Interviewer: What chemical problem does this site pose?

Designer: The target, an HTH LytTR-type domain-containing protein from Cytophagales, presents charged loops and exposed backbone beside hydrophobic side chains. A nanobody has to cover the greasy parts while satisfying the polar groups it buries. Every structure and binding effect here, however believable, is computed rather than measured.

Interviewer: The target sequence is: MNHFSLSQHPGVHIGAHTRVQITEIVYCEGDRNYTHVHFVRRPKLTLSVTMRVLHERLGEQGFLRISRSAVVNLDYIAHYDSRQVILRNGLALPIARRRRKQVQSALESIF

The starting nanobody is: QVQLQESGGGLVQPGGSLRLSCAASGTTKAFKAAGWYRQAPGKERELVASIGVLGTKIYAESVEGRFTISRDNVKNTLYLQMNSLKPEDTAMYYCRDDRRQSWGQGTQVTVSS

Structure prediction before any mutation:
Amino acid sequence: MNHFSLSQHPGVHIGAHTRVQITEIVYCEGDRNYTHVHFVRRPKLTLSVTMRVLHERLGEQGFLRISRSAVVNLDYIAHYDSRQVILRNGLALPIARRRRKQVQSALESIF
Amino acid sequence: QVQLQESGGGLVQPGGSLRLSCAASGTTKAFKAAGWYRQAPGKERELVASIGVLGTKIYAESVEGRFTISRDNVKNTLYLQMNSLKPEDTAMYYCRDDRRQSWGQGTQVTVSS
């Protein structure tokens, strides 16, 4: 059997001299001019950047915007339907009504 | 009509090891996003380990360092290697295929001296 290993991505600079592994990030929550980065095993980080800027820094592969206030890491999605995404920690995040078709199409393409 | 069949459970002493397997049939597509869950009597089903669509492996804190999830896309099989087993790992273990949102029937793991 061939050995499978996933290469670990180098850390990504997300602001304030902070580098994190993309695999540590569960989702990002927007708060007007601030973005809260939620991690699997460390305290959340609040950055003075917009969601759009942070999403660009993280790279569009691997992260999906589901509402004005939420960008989720695809690897942490456990379940989805037309109205919400449920993360592997059990958190349910609503999909914005006007994004539902776009988000559902993206998830069906990816999953 | 994807069918998931778990195997590899059993009775083992504390400190022992087991390897669970989950074979998928009724499909030509390999596992992509998938995971192992467990449920002890009187408790809610909880995530044990998962592989996301892009390959990130995620473990419950209680099993990290002891359990390893993997998949074999040629055999269309998901694995859970469980080492250093503890009595609190006793549960019915379920395989889940996240793409099709389907579950296996479960395999019992019992850790008892």

What comes of Gly55→Thr/Asp98→Arg, in the binder's CDR2 and CDR3 loops?

Designer: The variant ranks far lower, with no reliable placement. Gly55 grazes target Asp75, while Asp98 forms a salt bridge with target Arg88. Reversing that charge may cause repulsion, but either replacement could be responsible.

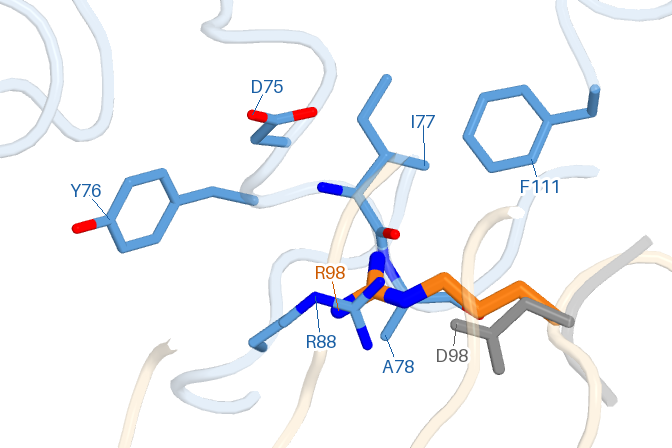
Asp98→Arg is overlaid on the earlier pose near target Arg88, with the old side chain gray, the new orange and target residues blue. These views use one predicted model apiece and draw its polar contacts as dashes; only those that persist from model to model count as bonds in the text.

Interviewer: And Lys32→Val/Ala33→Trp, in CDR1?

Designer: The modelled interface deteriorates sharply, and the pose becomes uncertain. Valine cannot reproduce Lys32's hydrogen bond to the target's Ile110 backbone, and tryptophan may be too large where Ala33 meets target Phe111.

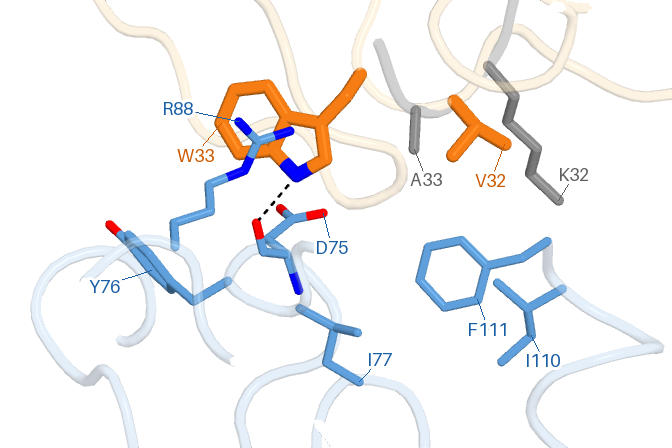
Lys32→Val/Ala33→Trp is shown with target Ile110 and Phe111.

Interviewer: What about Gly52→Ser/Arg96→Thr, in CDR2 and CDR3?

Designer: It ranks far lower and cannot be placed confidently. Gly52 skims target Asp75 and Arg88, and Arg96 hydrogen-bonds to the target's Ala78 backbone. Serine might crowd its neighbours, or threonine might fall short.

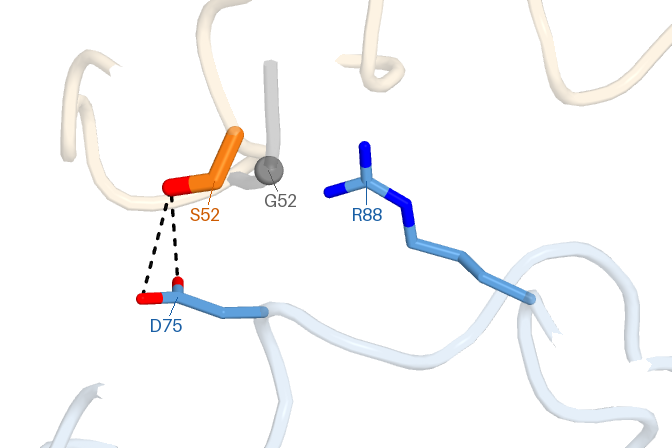
Gly52→Ser is shown with target Asp75 and Arg88.

Interviewer: How does Ile58→Tyr/Arg96→Leu fare, in the same loops?

Designer: It ranks far lower, without a dependable pose. Ile58 rests against target Tyr76, where a ring may fit poorly, and leucine cannot make Arg96's hydrogen bond.

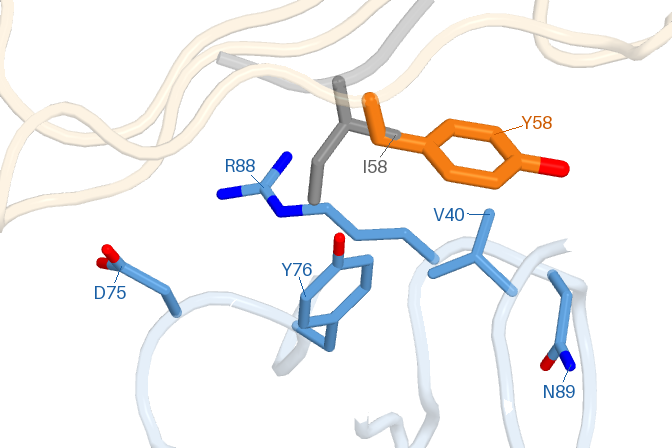
Ile58→Tyr appears beside target Tyr76 and Arg88.

Interviewer: And Thr56→Ile, in CDR2?

Designer: The modelled interface deteriorates. Isoleucine keeps the backbone bond to target Asp75 and reaches target Tyr76 and Arg88, but lacks the hydroxyl that also bonds to that aspartate. The pose shifts, and binder Tyr59 loses its bond to target Arg41. The hydroxyl probably helps position the loop.

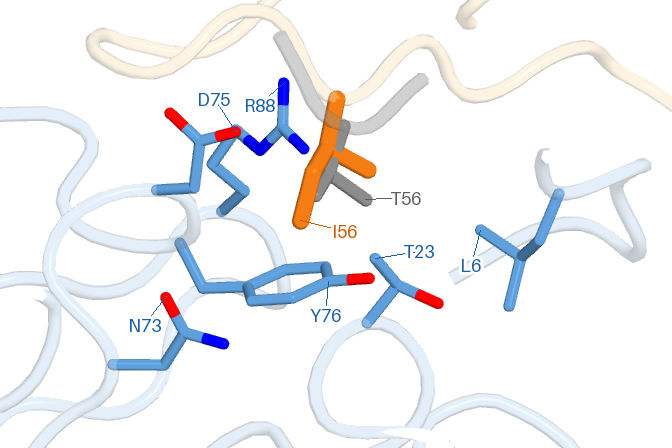
Thr56→Ile is drawn with target Thr23, Asp75 and Tyr76.

Interviewer: What happens with Val53→His/Arg96→Val, in CDR2 and CDR3?

Designer: This variant ranks far lower, its placement unresolved. Val53 nestles among target Leu74, Ile110 and Phe111, a hydrophobic patch that may disfavor polar histidine. Losing Arg96 could also explain it.

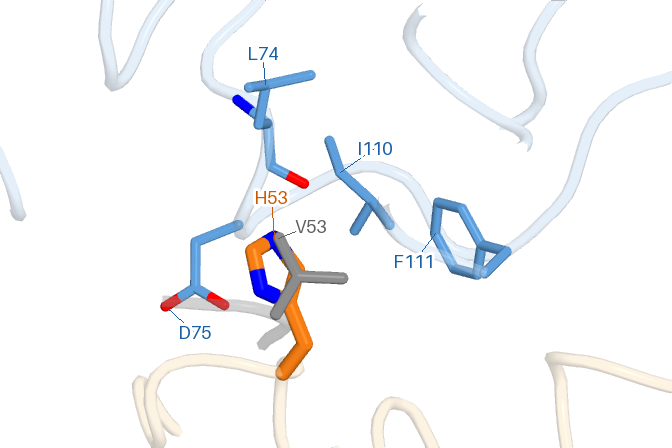
Val53→His is shown with target Leu74, Ile110 and Phe111.

Interviewer: And Leu54→Arg, in CDR2?

Designer: The ranking is essentially unchanged, so leucine stays. Arginine preserves the contacts with target Asp75 and reaches target Gln61 and Gly62, while binder Thr56 loses its backbone bond to that aspartate. Gains and losses may cancel.

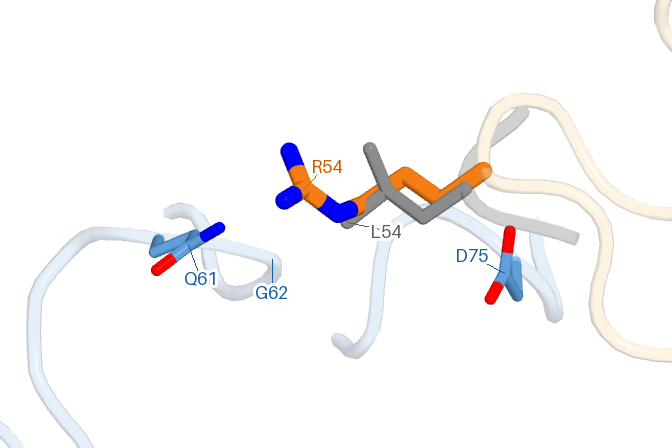
Leu54→Arg appears with target Gln61, Gly62 and Asp75.

Interviewer: What does Gly52→Leu/Asp98→Glu do?

Designer: The modelled interface deteriorates severely, leaving no trustworthy pose. Leucine may not fit glycine's space, and glutamate keeps the charge facing target Arg88 but changes its reach.

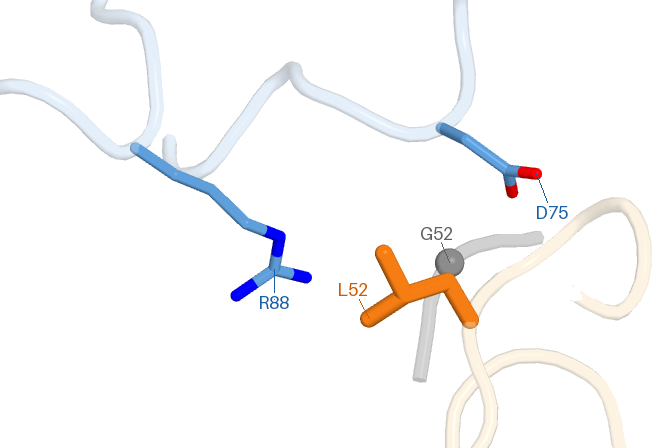
Gly52→Leu is drawn beside target Asp75 and Arg88.

Interviewer: And Ser50→Glu, in CDR2?

Designer: It ranks lower, with an uncertain pose. Ser50 touches and hydrogen-bonds to target Arg88. Glutamate offers a complementary charge, but is perhaps too long for that spot.

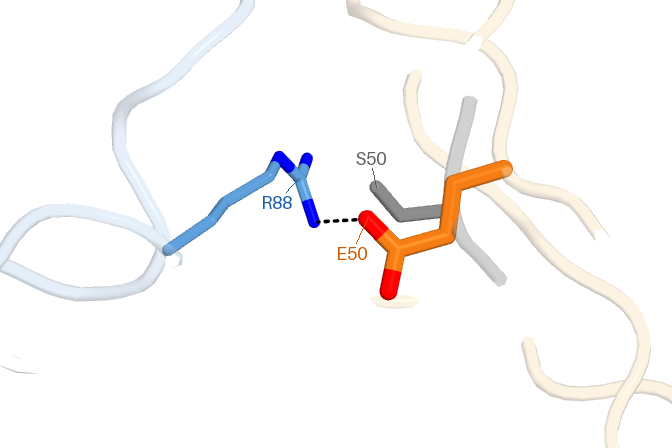
Ser50→Glu is shown with target Arg88.

Interviewer: What about Arg96→Phe?

Designer: It ranks far lower and has no reliable placement. Phenylalanine cannot hydrogen-bond to the target's Ala78 backbone. This lone replacement suggests that losing arginine also hurts the variants with threonine, leucine or valine here.

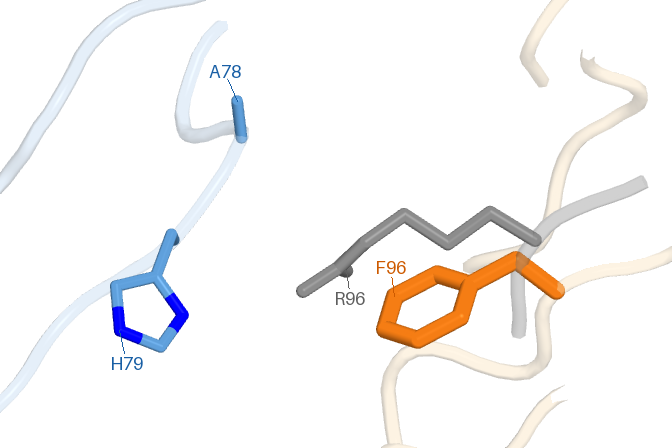
Arg96→Phe appears beside target Ala78 and His79.

Interviewer: And Ala33→Thr, in CDR1?

Designer: The modelled interface improves greatly, and this becomes the working design. Where alanine touches target Phe111, threonine hydrogen-bonds to the target's Ile77 backbone and lies against its Ala78 and Arg88. Binder Ser50 and Thr56 gain backbone bonds to target Arg88, as does Gly55 to target Asp75, although Lys32's hydrogen bond and Asp98's salt bridge disappear. A small hydroxyl-bearing side chain seems to seat both loops better.

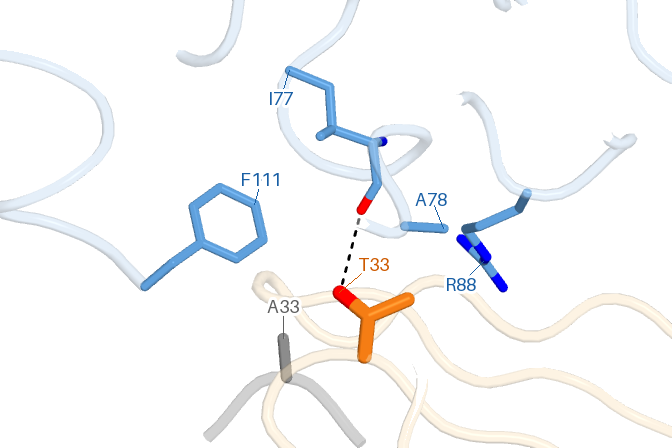
Ala33→Thr is drawn with target Ile77, Ala78 and Arg88.

Interviewer: From there, how does Asp98→Ser fare?

Designer: It ranks far lower. Asp98 now leans on target Ala78, which serine only brushes. Binder Arg99 loses its backbone pairing with that alanine, and Tyr59 its bond to target Arg41. Aspartate may support CDR3's shape even without the salt bridge.

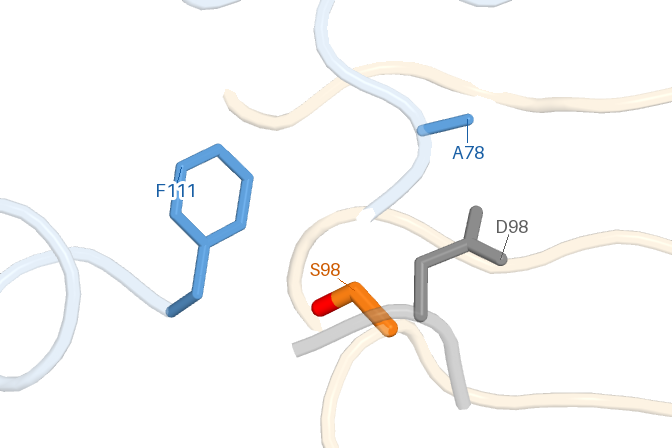
Asp98→Ser is shown near target Ala78 and Phe111, with the old binder overlaid on the new pose.

Interviewer: And Ile51→Gln/Tyr59→Gln, both in CDR2?

Designer: The modelled interface deteriorates. Local contacts don't explain why: position 51 still grazes target Arg88, and 59 keeps its backbone bond to target Arg41. Farther off, Arg99's pairing with target Ala78 is lost.

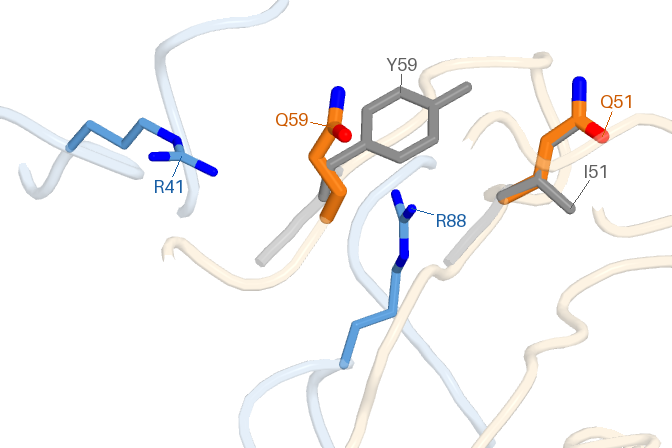
Ile51→Gln/Tyr59→Gln appears with target Arg41 and Arg88.

Interviewer: What comes of Thr33→Asn/Gln101→Arg, in CDR1 and CDR3?

Designer: The variant ranks far lower, with no credible pose. Asparagine may not reproduce threonine's fit against the target's Ile77 backbone. Gln101 touches target His79, however, and this pair cannot separate the effects.

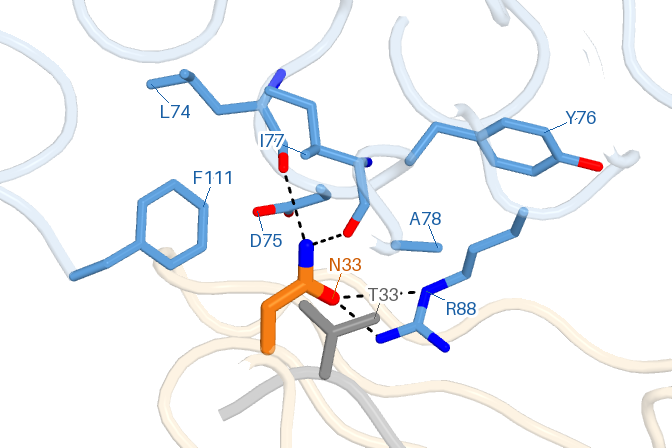
Thr33→Asn is shown with target Ile77, Ala78 and Arg88.

Interviewer: And Val53→Met?

Designer: The modelled interface deteriorates sharply. Methionine keeps valine's contacts and adds target Leu74, while binder Arg99 loses a hydrogen bond to target Tyr80. That hardly explains so large a drop, though a compact side chain may simply fit better.

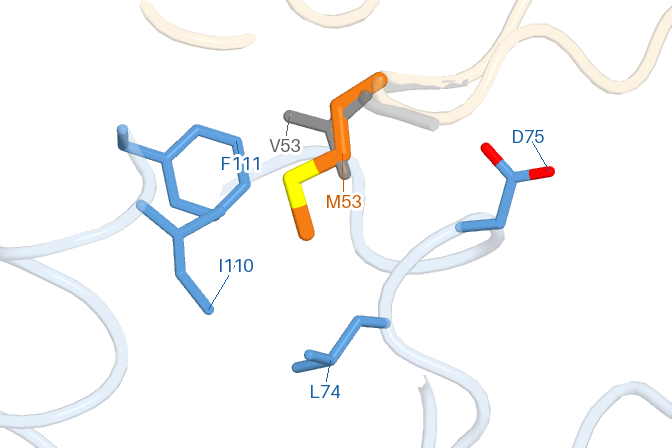
Val53→Met is drawn with target Leu74, Ile110 and Phe111.

Interviewer: What about Lys29→Ser/Gly55→Arg, in CDR1 and CDR2?

Designer: It ranks lower, for reasons the contacts don't reveal. Position 29 has no lasting target contact either way, and 55 retains its backbone bond to target Asp75. Glycine's conformational freedom might matter.

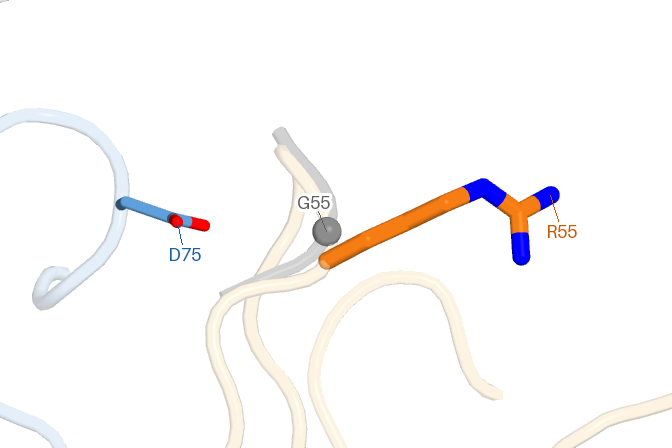
Gly55→Arg appears beside target Asp75.

Interviewer: And Arg99→Ile/Gln101→Arg, in CDR3?

Designer: It ranks higher and becomes the working design. Isoleucine gives up target Tyr80 but keeps the backbone pairing with target Ala78 and the contact with target Phe111. It also settles against that alanine and adds a backbone bond to target His79, which position 101 still touches. A branched hydrophobe plausibly suits this surface, but neither replacement is isolated.

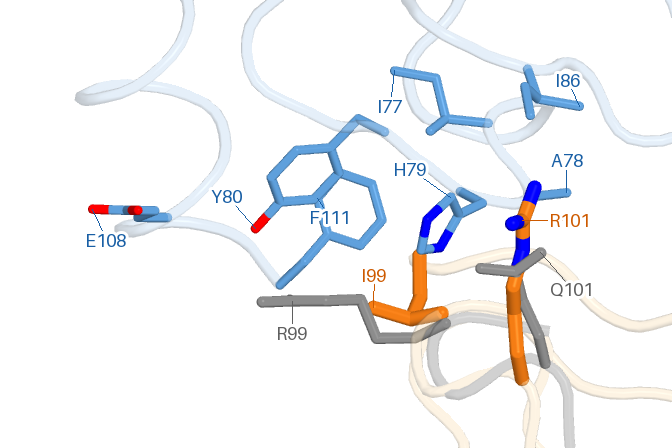
Arg99→Ile/Gln101→Arg is shown with target Ala78, His79, Tyr80 and Phe111.

Interviewer: How does Leu54→Tyr/Thr56→Glu fare, in CDR2?

Designer: The modelled interface deteriorates. Tyrosine adds contact with target Leu74, but glutamate trades threonine's side-chain hydrogen bond to target Asp75 for a nearby like charge. Repulsion is a reasonable guess, though tyrosine may contribute.

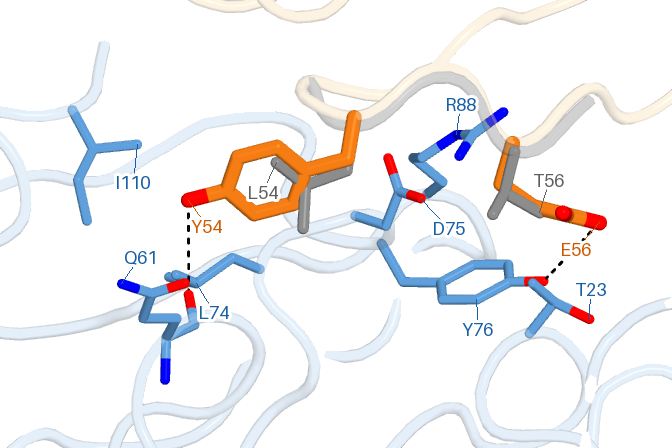
Leu54→Tyr/Thr56→Glu is drawn with target Leu74, Asp75 and Tyr76.

Interviewer: Which design ranks highest overall?

Designer: The one carrying Ala33→Thr/Arg99→Ile/Gln101→Arg, which ranks far higher than the start and has a confidently predicted interface. Its sequence is: QVQLQESGGGLVQPGGSLRLSCAASGTTKAFKTAGWYRQAPGKERELVASIGVLGTKIYAESVEGRFTISRDNVKNTLYLQMNSLKPEDTAMYYCRDDIRRSWGQGTQVTVSS

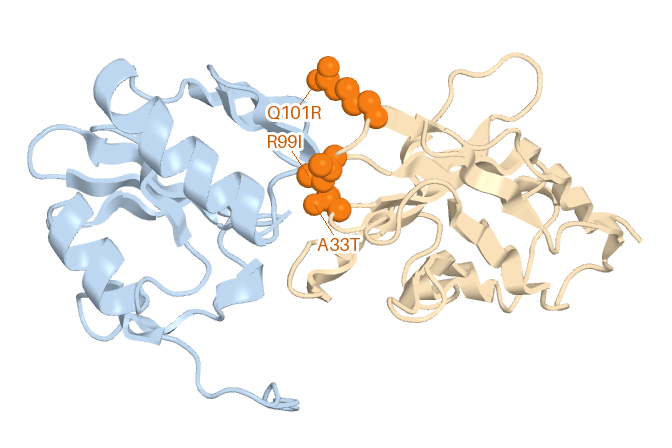
The final complex shows the target in pale blue, the binder in pale orange and the changed side chains as orange spheres.

Interviewer: So what does this target want from a binder?

Designer: The predictions favor hydrogen bonds along the target's backbone, supported by compact side chains. On the binder, that means threonine at 33 against target Ile77, and backbone pairing from 99 to target Ala78, with Ile99 and Arg101 favored as a pair. Arg96 and Asp98 are worth keeping, although Arg96 shows no steady target contact in the final model.

In CDR2, they favor small residues around target Asp75 and Arg88: hydroxyls at 50 and 56, and probably glycines at 52 and 55, whose replacements come only in pairs. Val53 suits the hydrophobic patch, Ile58 covers target Tyr76, and Tyr59's backbone and framework Glu64 hold target Arg41. Position 54 tolerates arginine. The predictions discourage larger side chains at 53 and probably 33, and glutamate at 50 or 56. An extra contact or an opposite charge is not enough unless the side chain also fits.